# Reshaping a minibinder against a HAD family phosphatase

The starting design is a helical minibinder of 65 residues, set against a HAD family phosphatase from Bacteroidales. Every structure and outcome here is a prediction, with no binding measurement behind it.

Target sequence: MDTTIAALFDLDGVIIDTEPQYSIFWDKTGAEYLHDTDHFGMKIKGNTLRQIFDLFFAGHEDWQQQIASDLLKWEKSMRFDLIPGILEFLKALRDNHIRTAIVTSSDNEKLDSLWQAHPELKGYFDTIISADDITRSKPDPEGYLLAARRLGVKPEKAFVFEDSRAGLQAGRAGGMTVVGVATTLSADEITPLADRVINDFTGISPQEILV

Starting design: MRKYFTLKDVFHFFLGQGLADHASKVAAMEGKDKPLTIEEVLEILKEKGFKDKAVESVKEYLESQ

A model of the two together, with the target as the first chain:
Amino acid sequence: MDTTIAALFDLDGVIIDTEPQYSIFWDKTGAEYLHDTDHFGMKIKGNTLRQIFDLFFAGHEDWQQQIASDLLKWEKSMRFDLIPGILEFLKALRDNHIRTAIVTSSDNEKLDSLWQAHPELKGYFDTIISADDITRSKPDPEGYLLAARRLGVKPEKAFVFEDSRAGLQAGRAGGMTVVGVATTLSADEITPLADRVINDFTGISPQEILV
Amino acid sequence: MRKYFTLKDVFHFFLGQGLADHASKVAAMEGKDKPLTIEEVLEILKEKGFKDKAVESVKEYLESQ
């Protein structure tokens, strides 16, 4: 029991390659509401929805409501391409009896769409913590701590895989080792926030990264 | 203590908590300007499939207003 380790995964930008499709949504949104045809998706990169609204849509509550509604619709049409190497890594974790979880700000409806797109994927995770399981989002460690508790693994034996500042902060606040995945932020931006950095899961073994 | 709330109040609560998917689900609802009692808000959320933890957190928030 005391030697059991866990790998705890964010969803977007870690398991599924969703950032390019969100950038398309935000480019269209910037053009429509702000008349910004110059890569608005890049300008908002790495921000939460609240931060985007505060920075670029302050005072436009009706726009914020419509954008949030459109974002939900956009998410239902997204492709869920996998981050390179993730399936091989998950199989290796299972073969080494490493306990696994997803910890995501996504709700169960989005997760159901993911399982339809990738029917085998759910089976690689021992537990899944969604927006429906928590009251405080990242950078609060609630989700990661809940995942570790459900897995019966101490925080110091847990490894968090994250692509965002808030997510890396959540893992660290939970007393866990944080592995930055450079899919949203650059490796240089992640390095000060993480214990380790990878570009994706290609060629990554549990023995190399879970130490 | 306020007696009446709207679904826009719920939208802002979830947005402030960083629960963007929950906020987006509320934003997609009809009648967001309709004045509702706390009890009416909670019934709508239950009908729309929000789980107990989310419903209880909204209740606690609205009661604190």
């Amino acid at each position: 029991m005391d030697t059991t380790i866990a790998a705890l995964f964010d969803l977007d930008g870690v398991i599924i390659d969703t950032e390019p499709q969100y950038s398309i949504f935000w480019d269209k949104t910037g053009a429509e509401y702000l008349h910004d045809t110059d890569h608005f998706g890049m300008k908002i990169k790495g921000n939460t929805l609240r931060q985007i609204f505060d920075l670029f849509f302050a005072g436009h509550e009706d726009w914020q409501q419509q954008i949030a509604s459109d974002l939900l619709k956009w998410e239902k049409s997204m492709r869920f391409d996998l981050i390179p190497g993730i399936l091989e890594f998950l199989k290796a974790l299972r073969d080494n009896h490493i306990r696994t979880a997803i910890v995501t700000s996504s709700d169960n409806e989005k997760l159901d769409s993911l399982w339809q797109a990738h029917p085998e994927l759910k089976g690689y995770f021992d537990t899944i913590i969604s927006a429906d399981d928590i009251t405080r989002s990242k950078p609060d460690p609630e989700g990661y701590l809940l995942a570790a508790r459900r897995l019966g693994v101490k925080p110091e034996k847990a490894f968090v895989f994250e692509d965002s500042r808030a997510g890396l902060q959540a893992g660290r606040a939970g007393g866990m080792t944080v592995v930055g995945v450079a899919t949203t932020l650059s490796a240089d931006e992640i390095t000060p926030l993480a214990d380790r950095v990878i570009n994706d899961f290609t060629g990554i073994s549990p023995q190399e990264i879970l130490v | 203590m306020r007696k009446y709330f709207t679904l826009k109040d719920v939208f802002h609560f979830f947005l402030g908590q960083g629960l963007a998917d929950h906020a987006s689900k509320v934003a997609a609802m009809e009648g967001k300007d309709k004045p509702l009692t706390i009890e009416e808000v909670l019934e709508i959320l239950k009908e729309k499939g929000f789980k107990d933890k989310a419903v209880e957190s909204v209740k606690e928030y609205l009661e604190s207003q």

On the binder's first helix, F11 lies against target Q65 and A68, and L15 nestles among target L49, R50 and F53. The second helix runs past target A68, L72 and D107, while K53, on the fourth, meets the target stretch from D133 to T135. Each mutant is compared with the parent sequence, meaning the best design so far.

## 1. Q17R, A20E and K25R

What happens when the binder takes Q17R in its first helix and A20E and K25R in its second?

Prediction: The mutant scores above the starting design and becomes the parent sequence. R17 keeps hydrogen bonds to the backbone of target T135 and S137 and now leans against target R136, despite their like charges. E20 adds a hydrogen bond to the backbone of target L49, while R25 preserves the salt bridge to target D107. The added contacts may explain the gain, but no substitution can be credited alone.

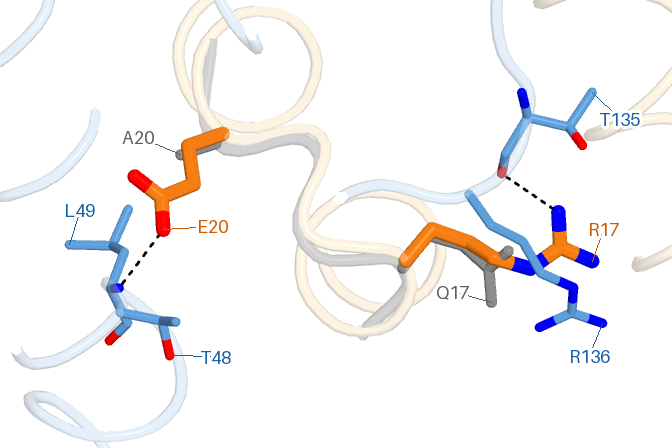
Q17R and A20E are shown near target L49, T135 and R136, with old side chains gray, new ones orange and target residues blue. Here and below, any dashes link polar atoms that lie close in one sampled model; some don't hold up in repeat predictions, and the text doesn't count them.

## 2. K8Y

Does an aromatic ring on the first helix, through K8Y, make a difference?

Prediction: It scores about level with the parent sequence, so K8 stays. The lysine touches target Q65, and the tyrosine reaches target E61 as well, but the wider contact brings no evident benefit.

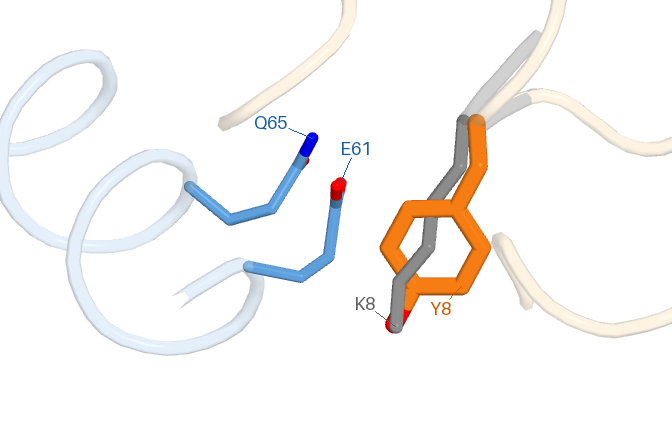
K8Y is shown with target E61 and Q65.

## 3. H12Y

One helical turn along, how does H12Y fare?

Prediction: This mutant scores above the parent sequence, and Y12 is carried forward. Histidine rests against target E61 and hydrogen bonds to it. Tyrosine stays against that glutamate but bonds to target Q64 instead. Its longer reach and terminal hydroxyl probably suit this polar stretch of target helix better.

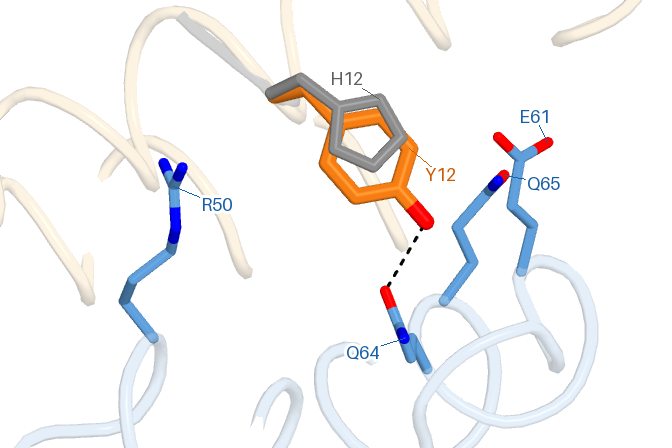
H12Y is shown with target R50, E61, Q64 and Q65.

## 4. D21E

What comes of lengthening an acidic side chain on the second helix with D21E?

Prediction: Little changes, and the parent sequence keeps D21. Both acids touch target S106 and bond to the backbone of target D107, and both sit near the negative charges of target E75 and D107. Glutamate adds a salt bridge to target K110, and the backbone of binder G16 gains a bond to target R50. These additions may be offset by the cost of ordering a more flexible side chain.

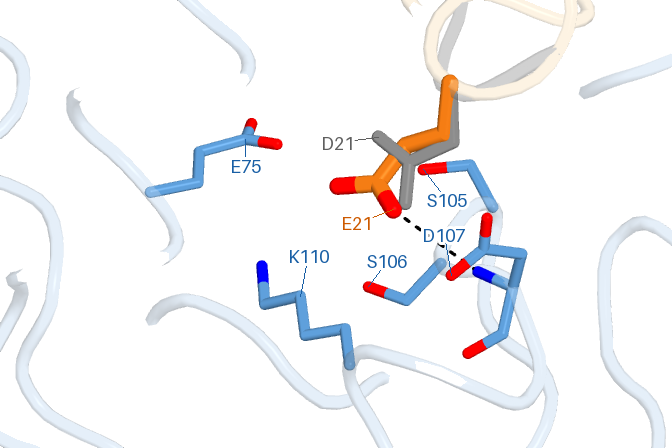
D21E appears among target E75, S106, D107 and K110.

## 5. L19K

How does the loop between the first two helices respond to L19K?

Prediction: The mutant is on a par with the parent sequence and is not kept. Leucine lies against target I134 and T135, whereas lysine hydrogen bonds to the backbone of target A131 and I134. Other polar links appear, including a salt bridge from binder R25 to target E109, but binder R17 loses touch with target T135 and R136. Gains and losses plausibly cancel.

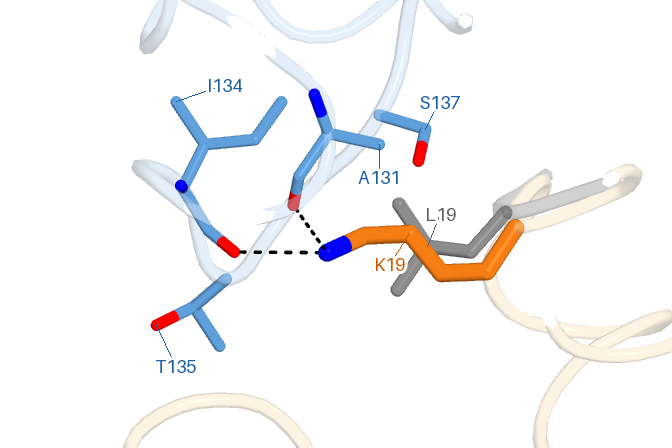
L19K is drawn with target A131, I134, T135 and S137.

## 6. R17V and A28D

What if R17V is paired with A28D on the second helix?

Prediction: The pair scores much like the parent sequence, which stands. V17 retains the contact with target R136 and the main-chain bond to target S137, but loses the bond to target T135. A28 only grazes the target, while D28 bonds to target S69 and forms a salt bridge with target K73. One change may compensate for the other, or both may matter little.

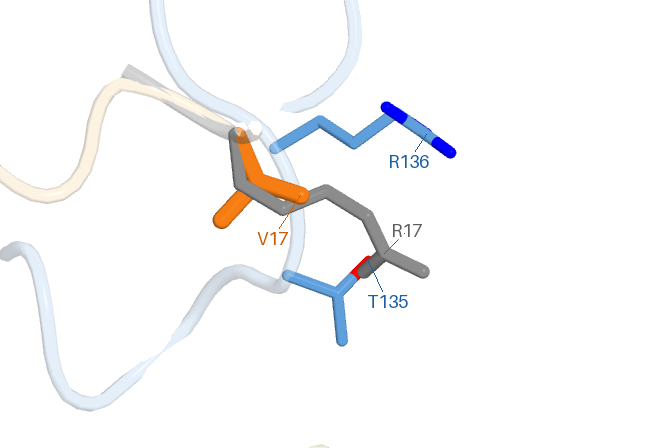
R17V is shown beside target T135 and R136.

## 7. Y12F, E20W and D21S

Where do Y12F, E20W and D21S, which remove a ring hydroxyl and two acids, leave the design?

Prediction: It scores below the parent sequence and is set aside. F12 cannot hydrogen bond to target Q64. W20 spreads across target L49, L71 and E75 but gives up the bond to the L49 backbone, and S21 loses the bond to the backbone of target D107. Extra surface contact seems not to repay the missing hydrogen bonds, though their separate costs are unknown.

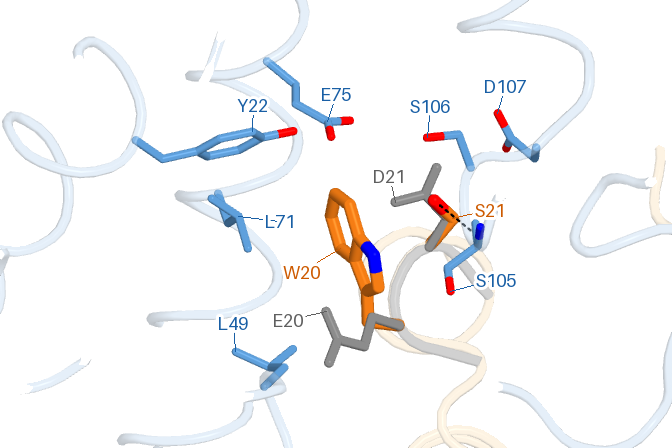
D21S and E20W appear with target L49, L71, E75, S106 and D107.

## 8. S24N

Midway along the second helix, what does S24N do?

Prediction: The result is roughly a tie, and S24 remains. Asparagine still touches target A68 and L72 but lacks serine's hydrogen bond to the A68 backbone. That bond therefore looks dispensable.

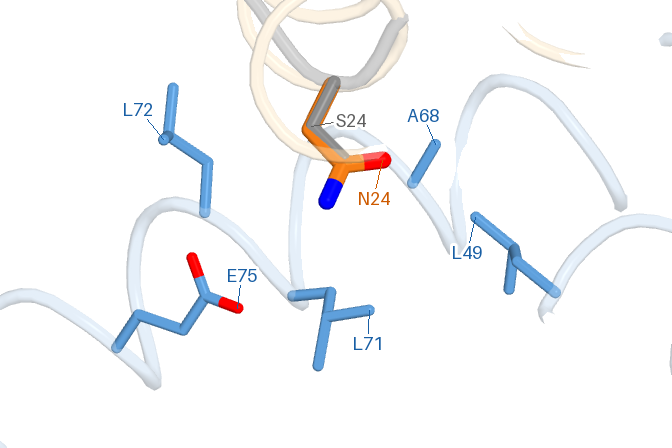
S24N is drawn among target A68, L71, L72 and E75.

## 9. F11Y

What follows when F11Y adds a hydroxyl to a ring on the first helix?

Prediction: The mutant scores far below the parent sequence, so F11 stays. Phenylalanine lies against target Q65 and A68, and tyrosine keeps only the Q65 contact. Binder K8 also loses a salt bridge that it makes to target D62 in the parent sequence, and binder Y12 loses its bond to target Q64. A hydroxyl needs both room and a polar partner, and lacking them here it may displace the ring and its neighbours.

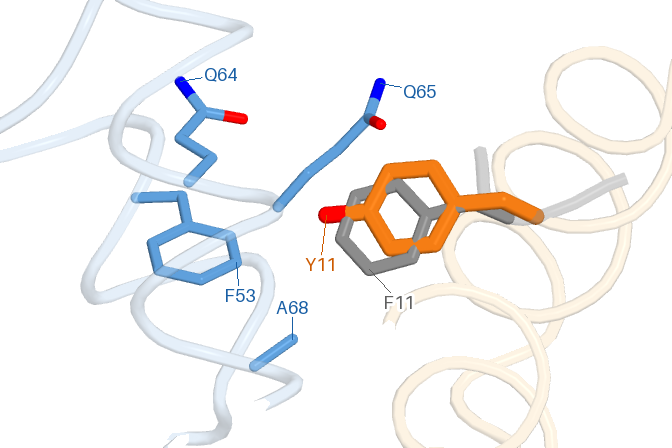
F11Y is shown with target F53, Q64, Q65 and A68.

## 10. G16S

Near the end of the first helix, what is the effect of G16S?

Prediction: It scores about even with the parent sequence and is not adopted. Glycine and serine both merely brush target R50, so the small added side chain appears to have little to do.

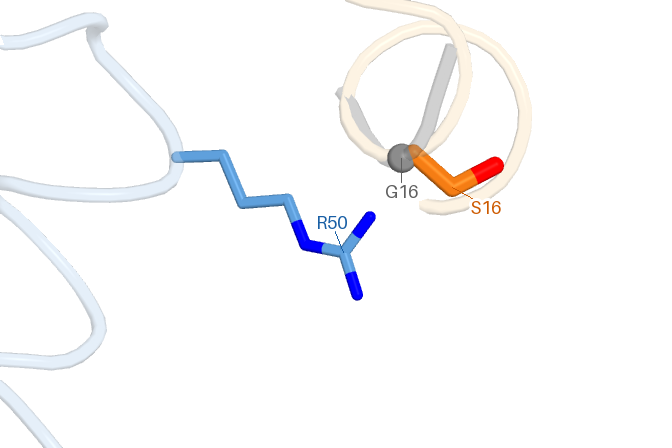
G16S is shown next to target R50.

## 11. G18L, D21Q and K53N

How do G18L in the loop, D21Q in the second helix and K53N in the fourth work together?

Prediction: Together they score far below the parent sequence, and none is kept. L18 retains the main-chain bond to target S137 and adds contact with target R50. Q21 keeps aspartate's contacts without its charge. N53 exchanges lysine's broad contact with target D133 through T135 for bonds to the backbone of target D132 and I134. The contacts do not clearly explain so large a fall, although the loop may need glycine's flexibility, or position 53 its lost packing.

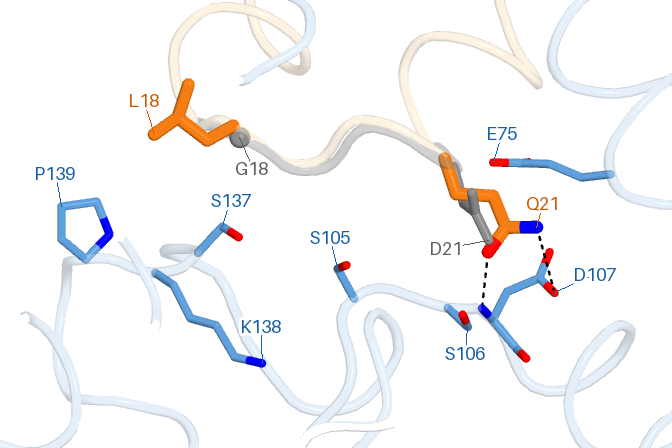
D21Q and G18L appear with target S106, D107, S137, K138 and P139.

## 12. E20S and S24H

What happens if the second helix takes a smaller side chain with E20S and a larger one with S24H?

Prediction: This mutant scores far below the parent sequence and is dropped. S20 hardly reaches target L49, losing glutamate's close contact and its bond to that backbone. H24 gives up the bond to target A68 but adds contact with target L71 and a bond to target E75. The retreat from target L49 is a plausible cause, though a poor fit of the rigid, polar histidine cannot be excluded.

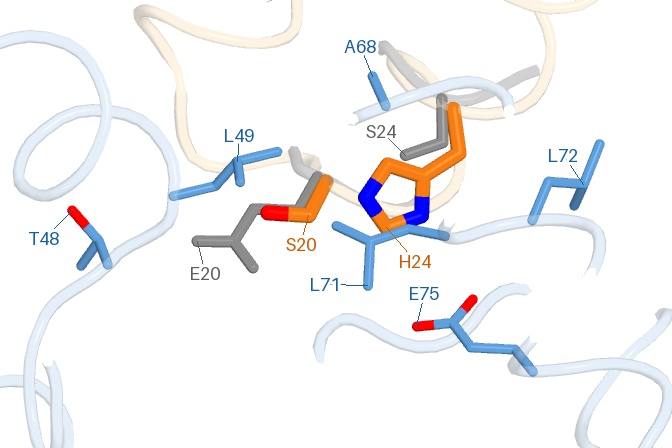
S24H and E20S are drawn with target L49, A68, L71, L72 and E75.

## 13. K8Y and R25D

How does the binder fare when K8Y and R25D replace two positive charges?

Prediction: It scores far below the parent sequence, which is retained. R25 lies along target L72 and pairs with target D107. D25 loses both interactions and sets a negative charge near that aspartate. Since K8Y alone is neutral in mutant 2, the charge reversal is the likelier cause. However, Y8 now also forfeits a salt bridge to target D62 that the earlier parent sequence lacks.

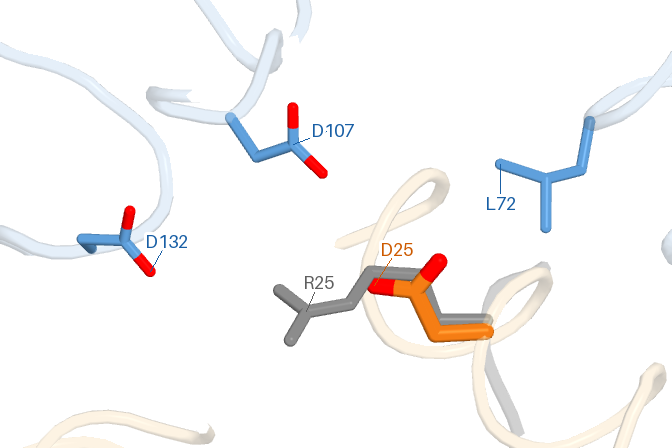
R25D is shown with target L72, D107 and D132.

## 14. L15W, D21N and A28M

What results from L15W on the first helix with D21N and A28M on the second?

Prediction: The combination scores far below the parent sequence and goes no further. W15 meets target L49, R50 and F53 as leucine does, N21 still bonds to target D107, and M28 reaches target S69, L72 and K73. Several polar links form, yet binder Y12 loses its bond to target Q64, and binder R17 loses its contact with target R136 and its bond to target S137. The bulky tryptophan may shift the first helix, but this mutant does not isolate it.

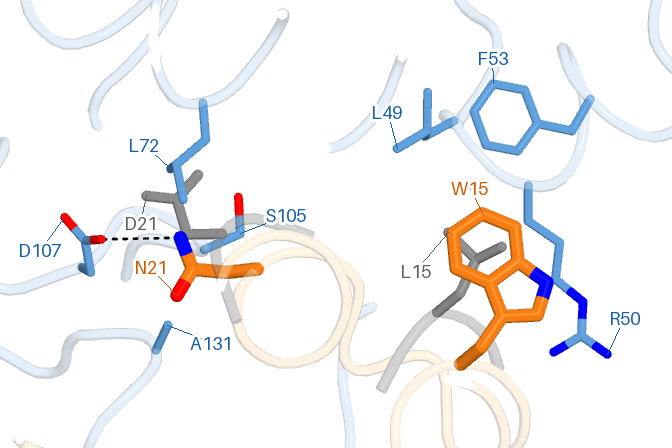
D21N and L15W appear with target L49, R50, F53, D107 and A131.

## 15. S24M and K53L

What happens when S24M and K53L turn two polar side chains nonpolar?

Prediction: The mutant scores above the parent sequence, and both substitutions are kept. M24 gives up the bond to the backbone of target A68 but touches target L71 as well as A68 and L72. L53 sheds the bond to the backbone of target D133 while staying against D133, I134 and T135. Nonpolar side chains plausibly suit the target's leucines and isoleucine here, though either substitution could supply the gain.

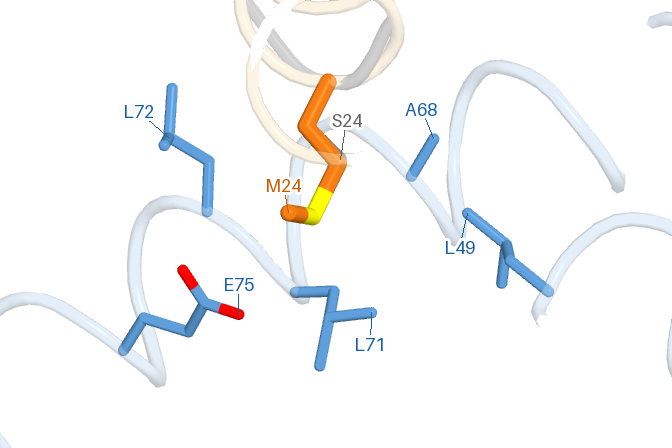
S24M is drawn among target L49, A68, L71 and L72.

## The resulting design

Mutant 15 is the overall best and scores far above the starting design, with a confidently predicted interface. It carries H12Y, Q17R, A20E, S24M, K25R and K53L.

Final design: MRKYFTLKDVFYFFLGRGLEDHAMRVAAMEGKDKPLTIEEVLEILKEKGFKDLAVESVKEYLESQ

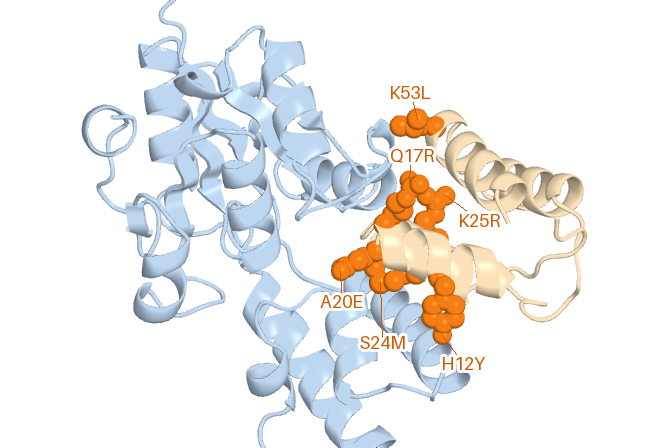
The whole final complex is shown with the target pale blue, the binder pale orange and the side chains that differ from the start as orange spheres.

## What this target wants from a binder

On the binder's first helix, the predictions favor phenylalanine at 11 against target A68 and tyrosine at 12 reaching target Q64, each supported by a single substitution. Leucine at 15, against target L49, R50 and F53, looks safer than tryptophan.

Evidence from combined substitutions favors glutamate at binder position 20 to bond with the backbone of target L49, and a positive side chain at 25 to pair with target D107. It also favors methionine at 24 and leucine at 53, which together cover nonpolar surface around target L71, L72 and I134. Arginine at binder position 17 links to the target loop from T135 to S137, though valine is tolerated alongside A28D. Binder positions 8, 16, 19 and 21 each accept a substitution with little predicted effect.

The clearest thing to avoid is a hydroxyl on the ring at binder position 11, followed by an acid at 25. Replacing G18, shortening E20 or neutralizing D21 in the binder also calls for caution, though each is seen only alongside other substitutions. Added contacts alone do not reliably help, and the predictions tend to favor side chains that fit without disturbing their neighbours.